# Substitutions in an antibody Fv against HypA

The target was the hydrogenase maturation nickel metallochaperone HypA, possibly a single domain of it. The site comprised several β-strands and neighbouring loops.

Target sequence: MDRDEPDMNTALMVDGNAVAGQLEQIFGRDMTMTIARCAGCARDAQLGALMAFIRGPGVVLRCPACQNAIARIVETPSAIYLEARGAAYLRMAPQG

Starting Fv, heavy and light variable domains: VH: QVQLVQSGAEVKKPGASVKVSCKAFGYTFTYFDIHWVRQAPGQGLEWVGWIKPYSGETNYAQKFQGRVTMTRDTSISTAYMELSRLRSDDTAVYYCARLIENADALDIWGQGTMVTVSS VL: DIQMTQSPSSVSASVGDRVTIACRASESSSGLLNWYQQRPGKAPQLLIYANDILESGVPSRFSGSGSGTDFTLTINSLQPEDFATYYCQQEHNGRWTFGGGTKLEIK

Predicted starting complex, target first:
Amino acid sequence: MDRDEPDMNTALMVDGNAVAGQLEQIFGRDMTMTIARCAGCARDAQLGALMAFIRGPGVVLRCPACQNAIARIVETPSAIYLEARGAAYLRMAPQG
Amino acid sequence: QVQLVQSGAEVKKPGASVKVSCKAFGYTFTYFDIHWVRQAPGQGLEWVGWIKPYSGETNYAQKFQGRVTMTRDTSISTAYMELSRLRSDDTAVYYCARLIENADALDIWGQGTMVTVSS
Amino acid sequence: DIQMTQSPSSVSASVGDRVTIACRASESSSGLLNWYQQRPGKAPQLLIYANDILESGVPSRFSGSGSGTDFTLTINSLQPEDFATYYCQQEHNGRWTFGGGTKLEIK
């Protein structure tokens, strides 16, 4: 077996814009410009600018500065699970 | 090839310490947490703890709090578990395993390290 | 911490049989449960994650189901390579718990 074959989890790393549709399904609005404050390092980043690791129905969004997991989305036949324990908060514009 | 390779078997006396290593190959070590899980002969799997390689943050099972220390060296993609004040019931195979957070599951396991504690 | 109870602790079955293994959590938590297979003398391998999603390379004769506190692994039409020990596992508040295991033996 080739020792240099890419790891599928690393090979599917993209930015958070790739999951804009899933975020909109969950929040009911475009979330890609929303600011997340990383609970691990206290730095801000737009959700669309996070590092997204995608495998099947699962996505992890990581802080680009410290790589702490900010949010995790798992879509099963029965439910969508969102975990955001790695975000200190999300900051989004009010809907007017 | 994505894999975790652990250090060799250890024989220790009660009261000693053991340090097991787990070297990662074929993936970016800092992107995935490392868990340690042990299995006494003929018994089930028992979670020992995890370490986040990027930050060094750890979380230990209550049973091991105060006796286990998990560390890593990111320059050589290696995680370590040290268990102190060994007793005979610490005899077990110790596994390291990689967490895939998007599934919250352990997808790659090391081959295991047998630690035998006997007088 | 959550306690995970598997039943039965062991089961004897023949090639071609259908086997069901139960896992019960002491409290309802995330609802997501993983299953691992361990063949004799080998490290565990991920079998099913997120209750019912098969890991890559796992045959379709394996299936997972359940929610809340009660979960089931089903193996349809047992094959010789399926004789192994099976463990369920959940995470709660950053801490991990495995079930006691179910040993599946050839009859």
């Amino acid at each position: 077996m080739d020792r240099d074959e890419p790891d599928m989890n690393t090979a599917l790393m993209v930015d958070g814009n790739a999951v804009a549709g899933q975020l909109e399904q969950i929040f009911g609005r475009d979330m890609t410009m929303t600011i997340a404050r990383c609970a691990g390092c206290a730095r801000d980043a737009q959700l669309g600018a996070l590092m997204a690791f995608i495998r099947g129905p699962g996505v992890v969004l990581r802080c680009p500065a410290c790589q702490n997991a900010i949010a995790r989305i798992v879509e099963t036949p029965s439910a969508i699970y969102l975990e955001a324990r790695g975000a200190a908060y999300l900051r989004m514009a009010p809907q007017g | 090839q994505v894999q975790l390779v652990q250090s060799g078997a250890e024989v220790k006396k009660p009261g000693a310490s053991v340090k097991v290593s787990c070297k990662a190959f074929g993936y970016t070590f800092t992107y995935f947490d490392i868990h340690w899980v042990r299995q006494a002969p003929g018994q089930g799997l028992e979670w020992v703890g995890w370490i986040k390689p990027y930050s060094g943050e750890t979380n230990y099972a209550q049973k091991f709090q105060g006796r286990v220390t998990m560390t890593r060296d990111t320059s050589i993609s290696t995680a370590y578990m040290e268990l102190s004040r060994l007793r005979s019931d610490d005899t077990a195979v110790y596994y390291c395993a990689r967490l895939i957070e998007n599934a919250d599951a352990l997808d790659i396991w090391g081959q295991g390290t047998m630690v035998t504690v006997s007088s | 911490d959550i306690q995970m109870t598997q039943s039965p602790s062991s089961v004897s079955a023949s090639v071609g049989d259908r086997v069901t293994i139960a896992c019960r959590a002491s409290e309802s938590s995330s609802g997501l449960l993983n299953w691992y297979q361990q063949r004799p003398g080998k490290a565990p391998q991920l079998l099913i994650y997120a209750n019912d999603i098969l890991e890559s390379g796992v045959p379709s004769r394996f299936s997972g189901s359940g929610s809340g506190t009660d979960f089931t692994l089903t193996i349809n039409s047992l094959q010789p390579e399926d004789f192994a020990t099976y463990y369920c596992q959940q995470e709660h508040n950053g801490r991990w718990t495995f079930g006691g295991g179910t040993k599946l033996e050839i009859k």

Every structure and binding outcome described here was computed rather than measured. Numbering runs sequentially along each chain and follows no antibody scheme. Binder residues are labelled heavy or light, and unlabelled residues belong to the target. Each mutant was made from, and compared with, the best design so far, called the working design.

## Light G94Y

Light Gly94 lay in CDR-L3, with unknown contacts because the starting Fv could not be placed reliably on the target. The G94Y variant showed far better predicted binding and became the working design. The tyrosine rested against Arg85, and probably helped anchor the complex, since aromatic rings pair well with arginine's flat, charged end.

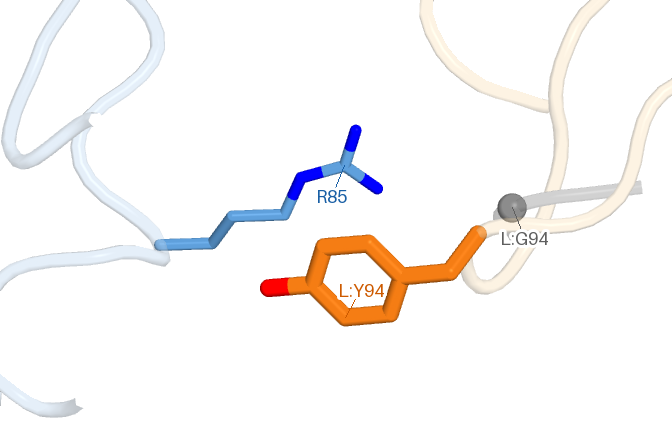
Light G94Y beside Arg85, with the old side chain gray, the new one orange and the target blue. Throughout, dashed lines are the polar contacts of just the one model drawn; the text follows the consensus of the predictions, so the two can differ.

## Light N93P

Light Asn93, also in CDR-L3, only grazed Arg85. Given N93P, the binder was predicted to bind far worse, and the substitution was dropped. No reliable pose remained. Proline restricts the backbone and may have distorted the loop holding light Tyr94.

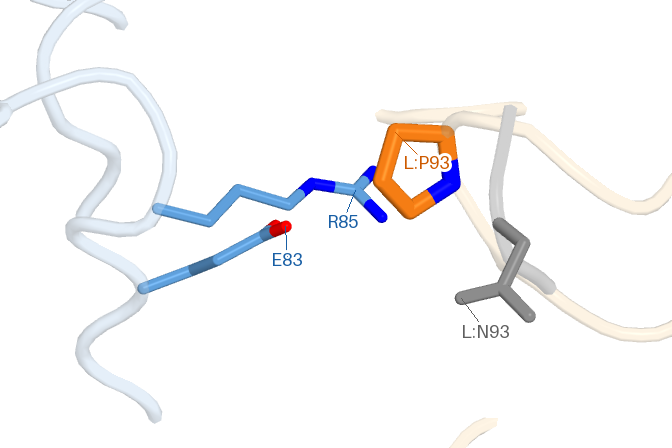
Light N93P, laid onto the earlier design's pose, with Glu83 and Arg85.

## Light G31M, N51F and I53L

Light Gly31 (CDR-L1) brushed Tyr81. In CDR-L2, light Asn51 hydrogen-bonded to Tyr81, and light Ile53 lay against Pro57 and Thr76. Predicted binding after these substitutions was weaker, so none was kept. Methionine reached Glu83 and Arg85, and leucine retained isoleucine's partners, but phenylalanine could only pack against Tyr81. The lost hydrogen bond may have outweighed the added packing.

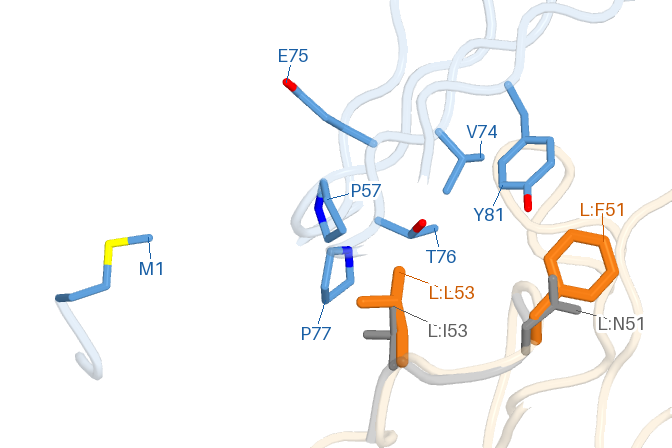
Light I53L and N51F with Pro57, Thr76 and Tyr81.

## Heavy D104Y and light D52E

Heavy Asp104 (CDR-H3) formed a salt bridge with Arg72 but sat near the similarly charged Glu83. Light Asp52 (CDR-L2) touched Pro77 and hydrogen-bonded to Ser78. What the pair did to predicted binding was strengthen it, and both entered the working design.

The tyrosine hydrogen-bonded to Arg72, Glu83 and Arg85 and packed against Arg72 and Glu83. The longer glutamate added hydrogen bonds to Thr76 and the Ser78 backbone. Relief of repulsion, extra reach or both could explain the gain.

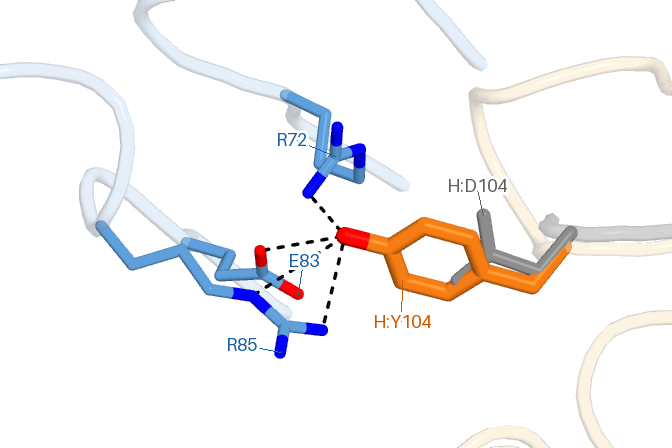
Heavy D104Y with Arg72, Glu83 and Arg85.

## Heavy Y104E, light Y49W and light A50L

Heavy Tyr104 engaged Arg72, Glu83 and Arg85. Light Tyr49 (framework) skimmed Arg55, Gly56 and Pro57, and light Ala50 (CDR-L2) skimmed Val74 and Thr76. This variant showed poorer predicted binding and was set aside.

Tryptophan met Pro57 and leucine met Val74, while light Asn51 lost its bond to Tyr81. Glutamate formed salt bridges with Arg72 and Arg85 but put negative charge back beside Glu83, a plausible cost.

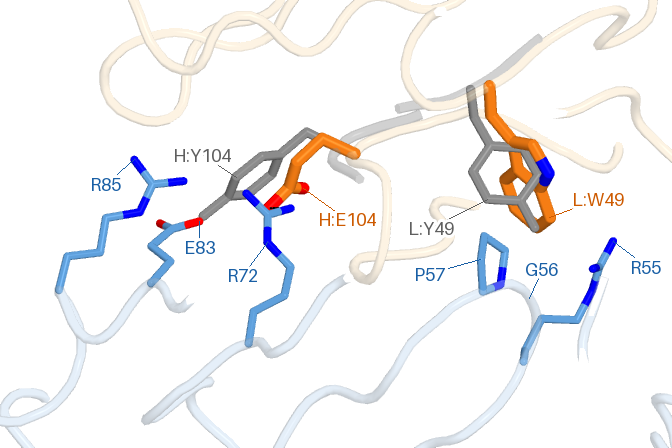
Heavy Y104E and light Y49W with Pro57, Arg72, Glu83 and Arg85.

## Heavy Y54W, light L32I and light E52L

Heavy Tyr54 (CDR-H2) contacted Cys66 and Gln67, light Leu32 (CDR-L1) contacted Tyr81, and light Glu52 hydrogen-bonded to Thr76 and Ser78. With these substitutions, the binder was expected to bind far worse, and they were discarded.

Tryptophan and isoleucine preserved the earlier contacts. Light Leu52 touched Pro77 but could not bond to the surrounding hydroxyls, making it the likeliest cause. Heavy Tyr104 also lost its hydrogen bonds to the arginines.

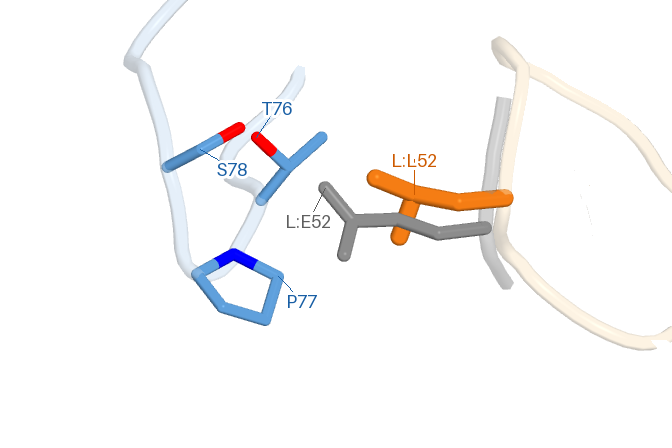
Light E52L with Thr76, Pro77 and Ser78.

## Heavy Y54G, heavy E101L and light Y94R

Heavy Tyr54 lay on Cys66 and Gln67, and light Tyr94 on Arg85. Heavy Glu101 (CDR-H3) contacted Val60 and Arg72 and formed a salt bridge with Arg62. Modelled binding afterward was far weaker, so the working design stood.

Glycine scarcely reached Gln67, leucine offered packing without the salt bridge, and the new arginine, perhaps repelled by Arg85, found no stable partner. Any of these losses could have mattered.

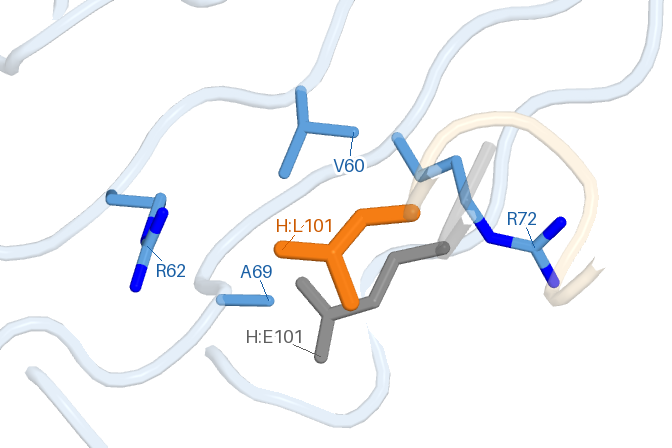
Heavy E101L with Val60, Arg62 and Arg72.

## Heavy Y31W

Heavy Tyr31 (CDR-H1) touched Phe53 and Gln67, and its backbone hydrogen-bonded to Arg62. Y31W left predicted binding about as it was and was not adopted. Tryptophan exchanged Gln67 for Met13 while retaining Phe53 and the backbone bond, apparently an even trade.

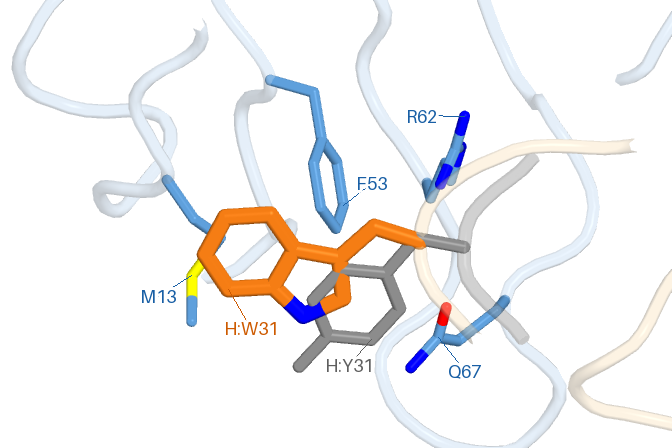
Heavy Y31W with Met13, Phe53, Arg62 and Gln67.

## Light I53V and E91F

Light Ile53 rested on Pro57 and Thr76, while light Glu91 (CDR-L3) formed a salt bridge with Arg85. The mutant showed poorer computed binding and was not kept. Valine held the same partners, but phenylalanine made no lasting contact. Arg85 also lost its hold on heavy Tyr104 and light Tyr94, suggesting that the salt bridge had positioned it for them.

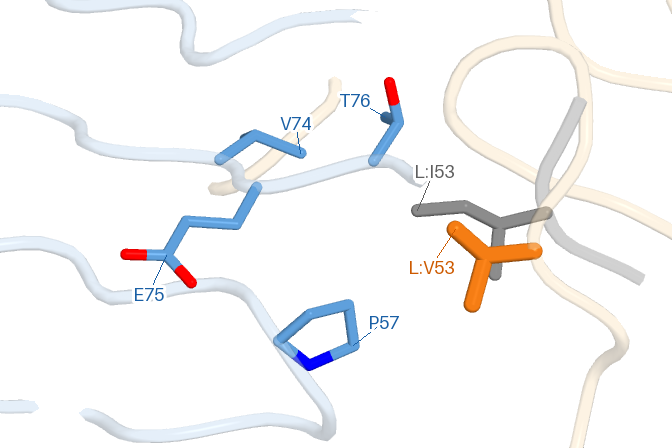
Light I53V with Pro57 and Thr76.

## Heavy Y31F and light N51W

Heavy Tyr31 contacted Phe53, Gln67 and Arg62, and light Asn51 hydrogen-bonded to Tyr81. Given this pair, the binder was predicted to bind worse, and neither was retained.

Phenylalanine made the same contacts as the tolerated heavy Trp31, which pointed toward light N51W as the cause. That bulky ring packed against Tyr81 without the hydrogen bond, and light Leu32 lost contact with Tyr81.

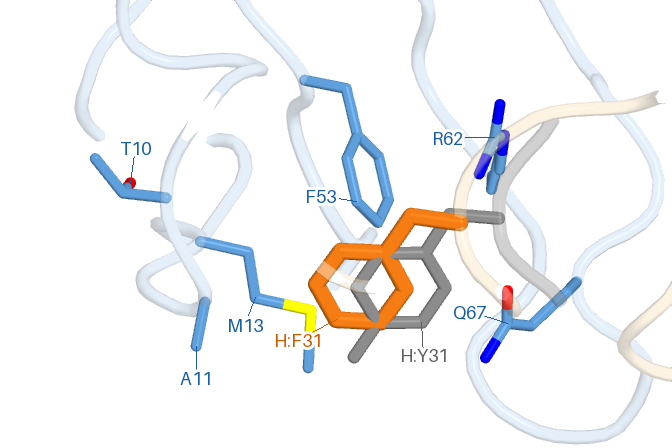
Heavy Y31F with Met13, Phe53, Arg62 and Gln67.

## Heavy G26H

Heavy Gly26 (CDR-H1) had no consistent target contact. Predicted binding after G26H was about the same, and glycine stayed. Histidine likewise found no partner. Hydrogen bonds from heavy Glu101 and heavy Tyr104 to Arg72 disappeared, so these may have been marginal.

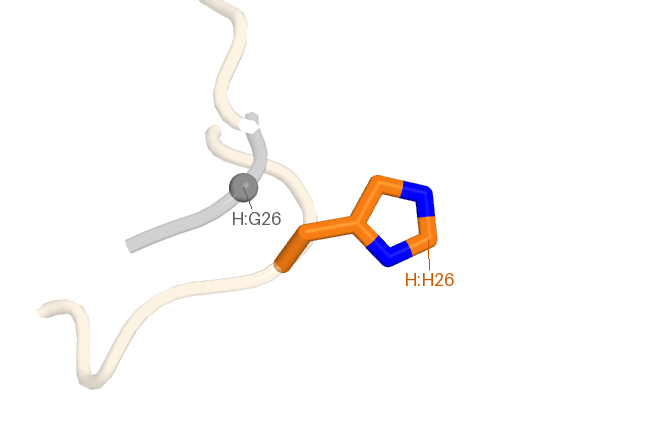
Heavy G26H, with no target residue close enough to draw.

## Light N93E

Light Asn93 sat at the fringe of Arg85. N93E did essentially nothing to predicted binding and was passed over. Despite its complementary charge, glutamate also just grazed Arg85. Alongside the proline result, this suggested that backbone shape mattered more here than charge.

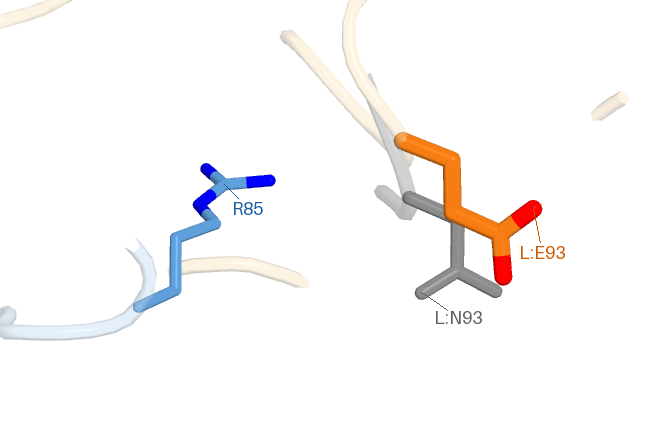
Light N93E with Arg85.

## Heavy R98Y and Y104H

Heavy Arg98 (CDR-H3) sat near the positive Arg55, and heavy Tyr104 bonded to Arg72, Glu83 and Arg85. The variant showed roughly unchanged predicted binding and was not carried forward. Heavy Tyr98 made no persistent contact, while histidine packed against Arg72 and hydrogen-bonded to Glu83 and Arg85. Another polar ring thus seemed acceptable, although the substitutions could have offset each other.

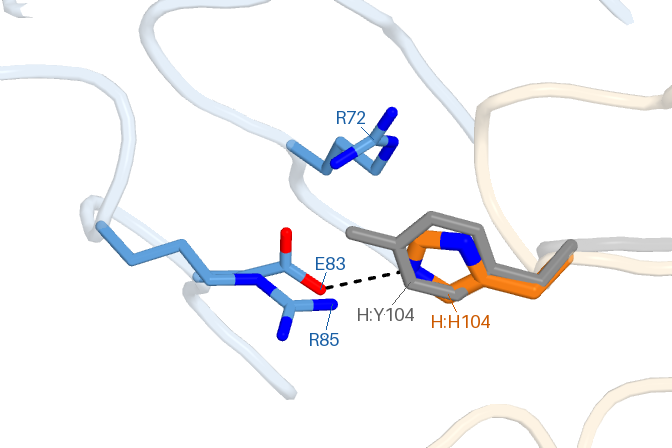
Heavy Y104H with Arg72, Glu83 and Arg85.

## Heavy Y54F, heavy N102A and light Y49E

Heavy Tyr54 touched Cys66 and Gln67. Heavy Asn102 (CDR-H3) lay against Gly58 and Val59 and hydrogen-bonded to the Arg55 backbone, while light Tyr49 skimmed Arg55 through Pro57. Given these substitutions, the binder was predicted to bind better, and it became the working design.

Phenylalanine kept tyrosine's contacts. Alanine fitted against Gly58, its backbone bonding to Arg72. Glutamate touched Met8 and formed a salt bridge with Arg55, which no longer sat close to heavy Arg98. Better charge matching plausibly helped, though no substitution was tested alone.

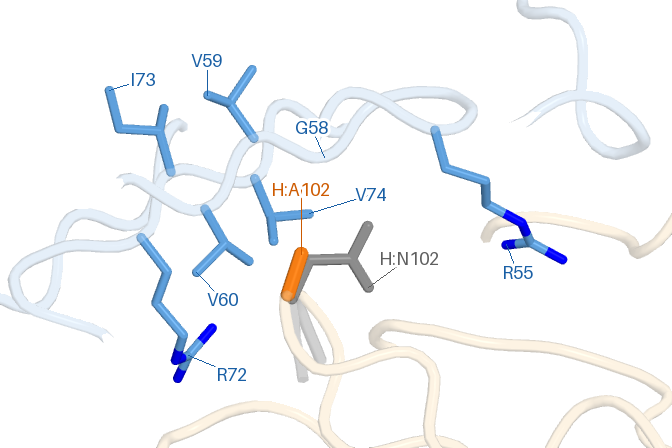
Heavy N102A with Arg55, Gly58, Val59 and Arg72.

## Light I53T

Light Ile53 now contacted Met8, Pro57 and Thr76. Computed binding after I53T was about the same, so isoleucine remained. Threonine touched only Pro57, implying that the other packing contributed little.

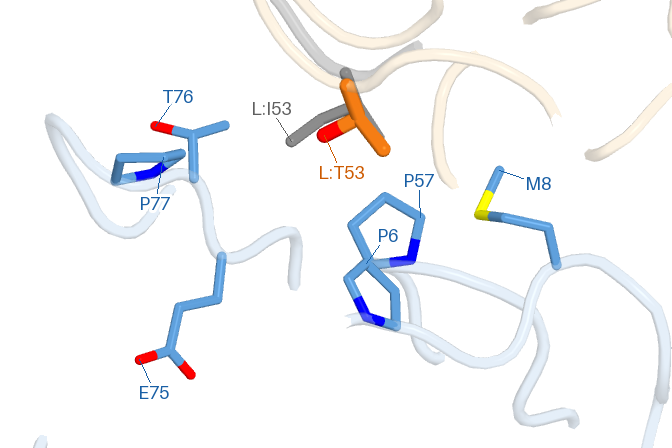
Light I53T with Met8, Pro57 and Thr76.

## Heavy T30F, light E52N and light E91K

Heavy Thr30 (CDR-H1) brushed Gln67, light Glu52 gripped Thr76 through Ser78, and light Glu91 paired with Arg85 near Glu83. What these substitutions did to predicted binding was weaken it greatly, and they were dropped.

Phenylalanine and lysine found no stable partners, and the shorter asparagine hardly reached the target. Arg85 again disengaged from heavy Tyr104 and light Tyr94. Removing the glutamates probably accounted for the decline.

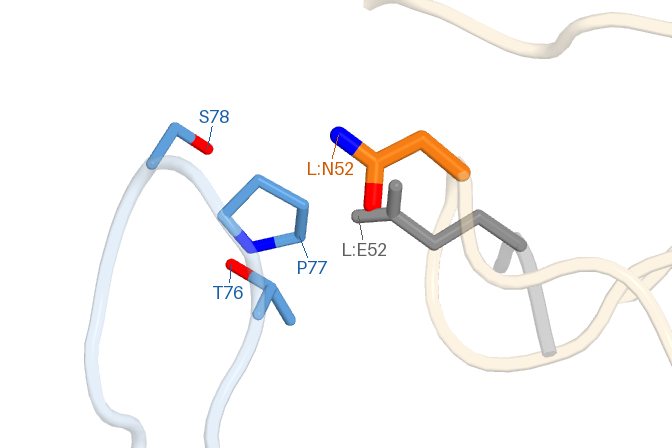
Light E52N with Thr76, Pro77 and Ser78.

## Heavy Y31H, heavy F32W and light L32W

In CDR-H1, heavy Tyr31 now contacted Met13 and Arg62, and heavy Phe32 touched Ala11 and Phe53. Light Leu32 lay on Val74 and Tyr81. The mutant showed poorer predicted binding and was set aside.

Histidine kept tyrosine's contacts and added Phe53. Heavy Trp32 left Phe53 for Thr10 and Arg55, light Trp32 added Arg72, and heavy Arg98 again neared Arg55. Crowding was possible, but the contacts gave no clear explanation.

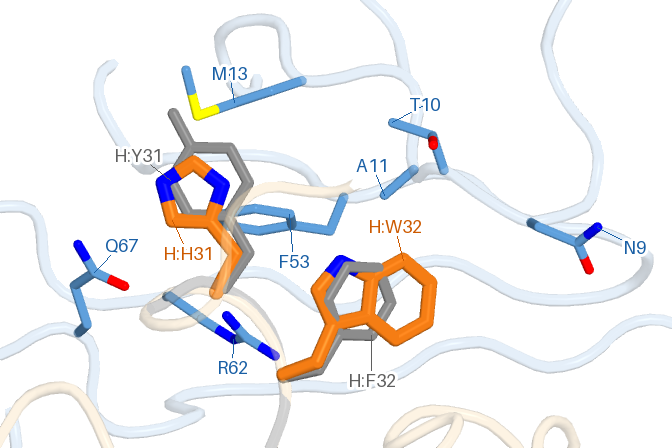
Heavy Y31H and F32W with Ala11, Met13, Phe53 and Arg62.

## The final design and what HypA wants

The best design carried heavy Y54F, N102A and D104Y with light Y49E, D52E and G94Y. It had a confidently modelled interface and far better predicted binding than the start.

Final sequence: VH: QVQLVQSGAEVKKPGASVKVSCKAFGYTFTYFDIHWVRQAPGQGLEWVGWIKPFSGETNYAQKFQGRVTMTRDTSISTAYMELSRLRSDDTAVYYCARLIEAAYALDIWGQGTMVTVSS VL: DIQMTQSPSSVSASVGDRVTIACRASESSSGLLNWYQQRPGKAPQLLIEANEILESGVPSRFSGSGSGTDFTLTINSLQPEDFATYYCQQEHNYRWTFGGGTKLEIK

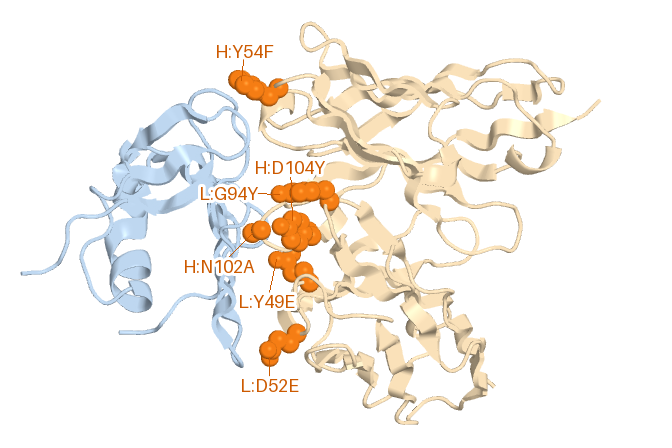
The final complex, with the target pale blue, the binder pale orange and side chains differing from the start as orange spheres.

The predictions favored surrounding the mixed charges of Arg72, Glu83 and Arg85 with a polar ring at heavy 104, tyrosine at light 94 and glutamate at light 91. Acids also suited the other arginines: heavy Glu101 met Arg62, while light Glu49, light Glu55 and heavy Asp107 met Arg55. Light Asn51 and light Glu52 supplied hydrogen bonds to Tyr81, Thr76 and Ser78. Aromatic rings at heavy 31, 32 and 54 and a small residue at heavy 102 provided packing.

Many of these preferences were inferred from grouped substitutions. Within that limit, the predictions favored avoiding proline at light 93, an acid at heavy 104, large rings at light 51, and removal of the glutamates at light 52, light 91 and heavy 101.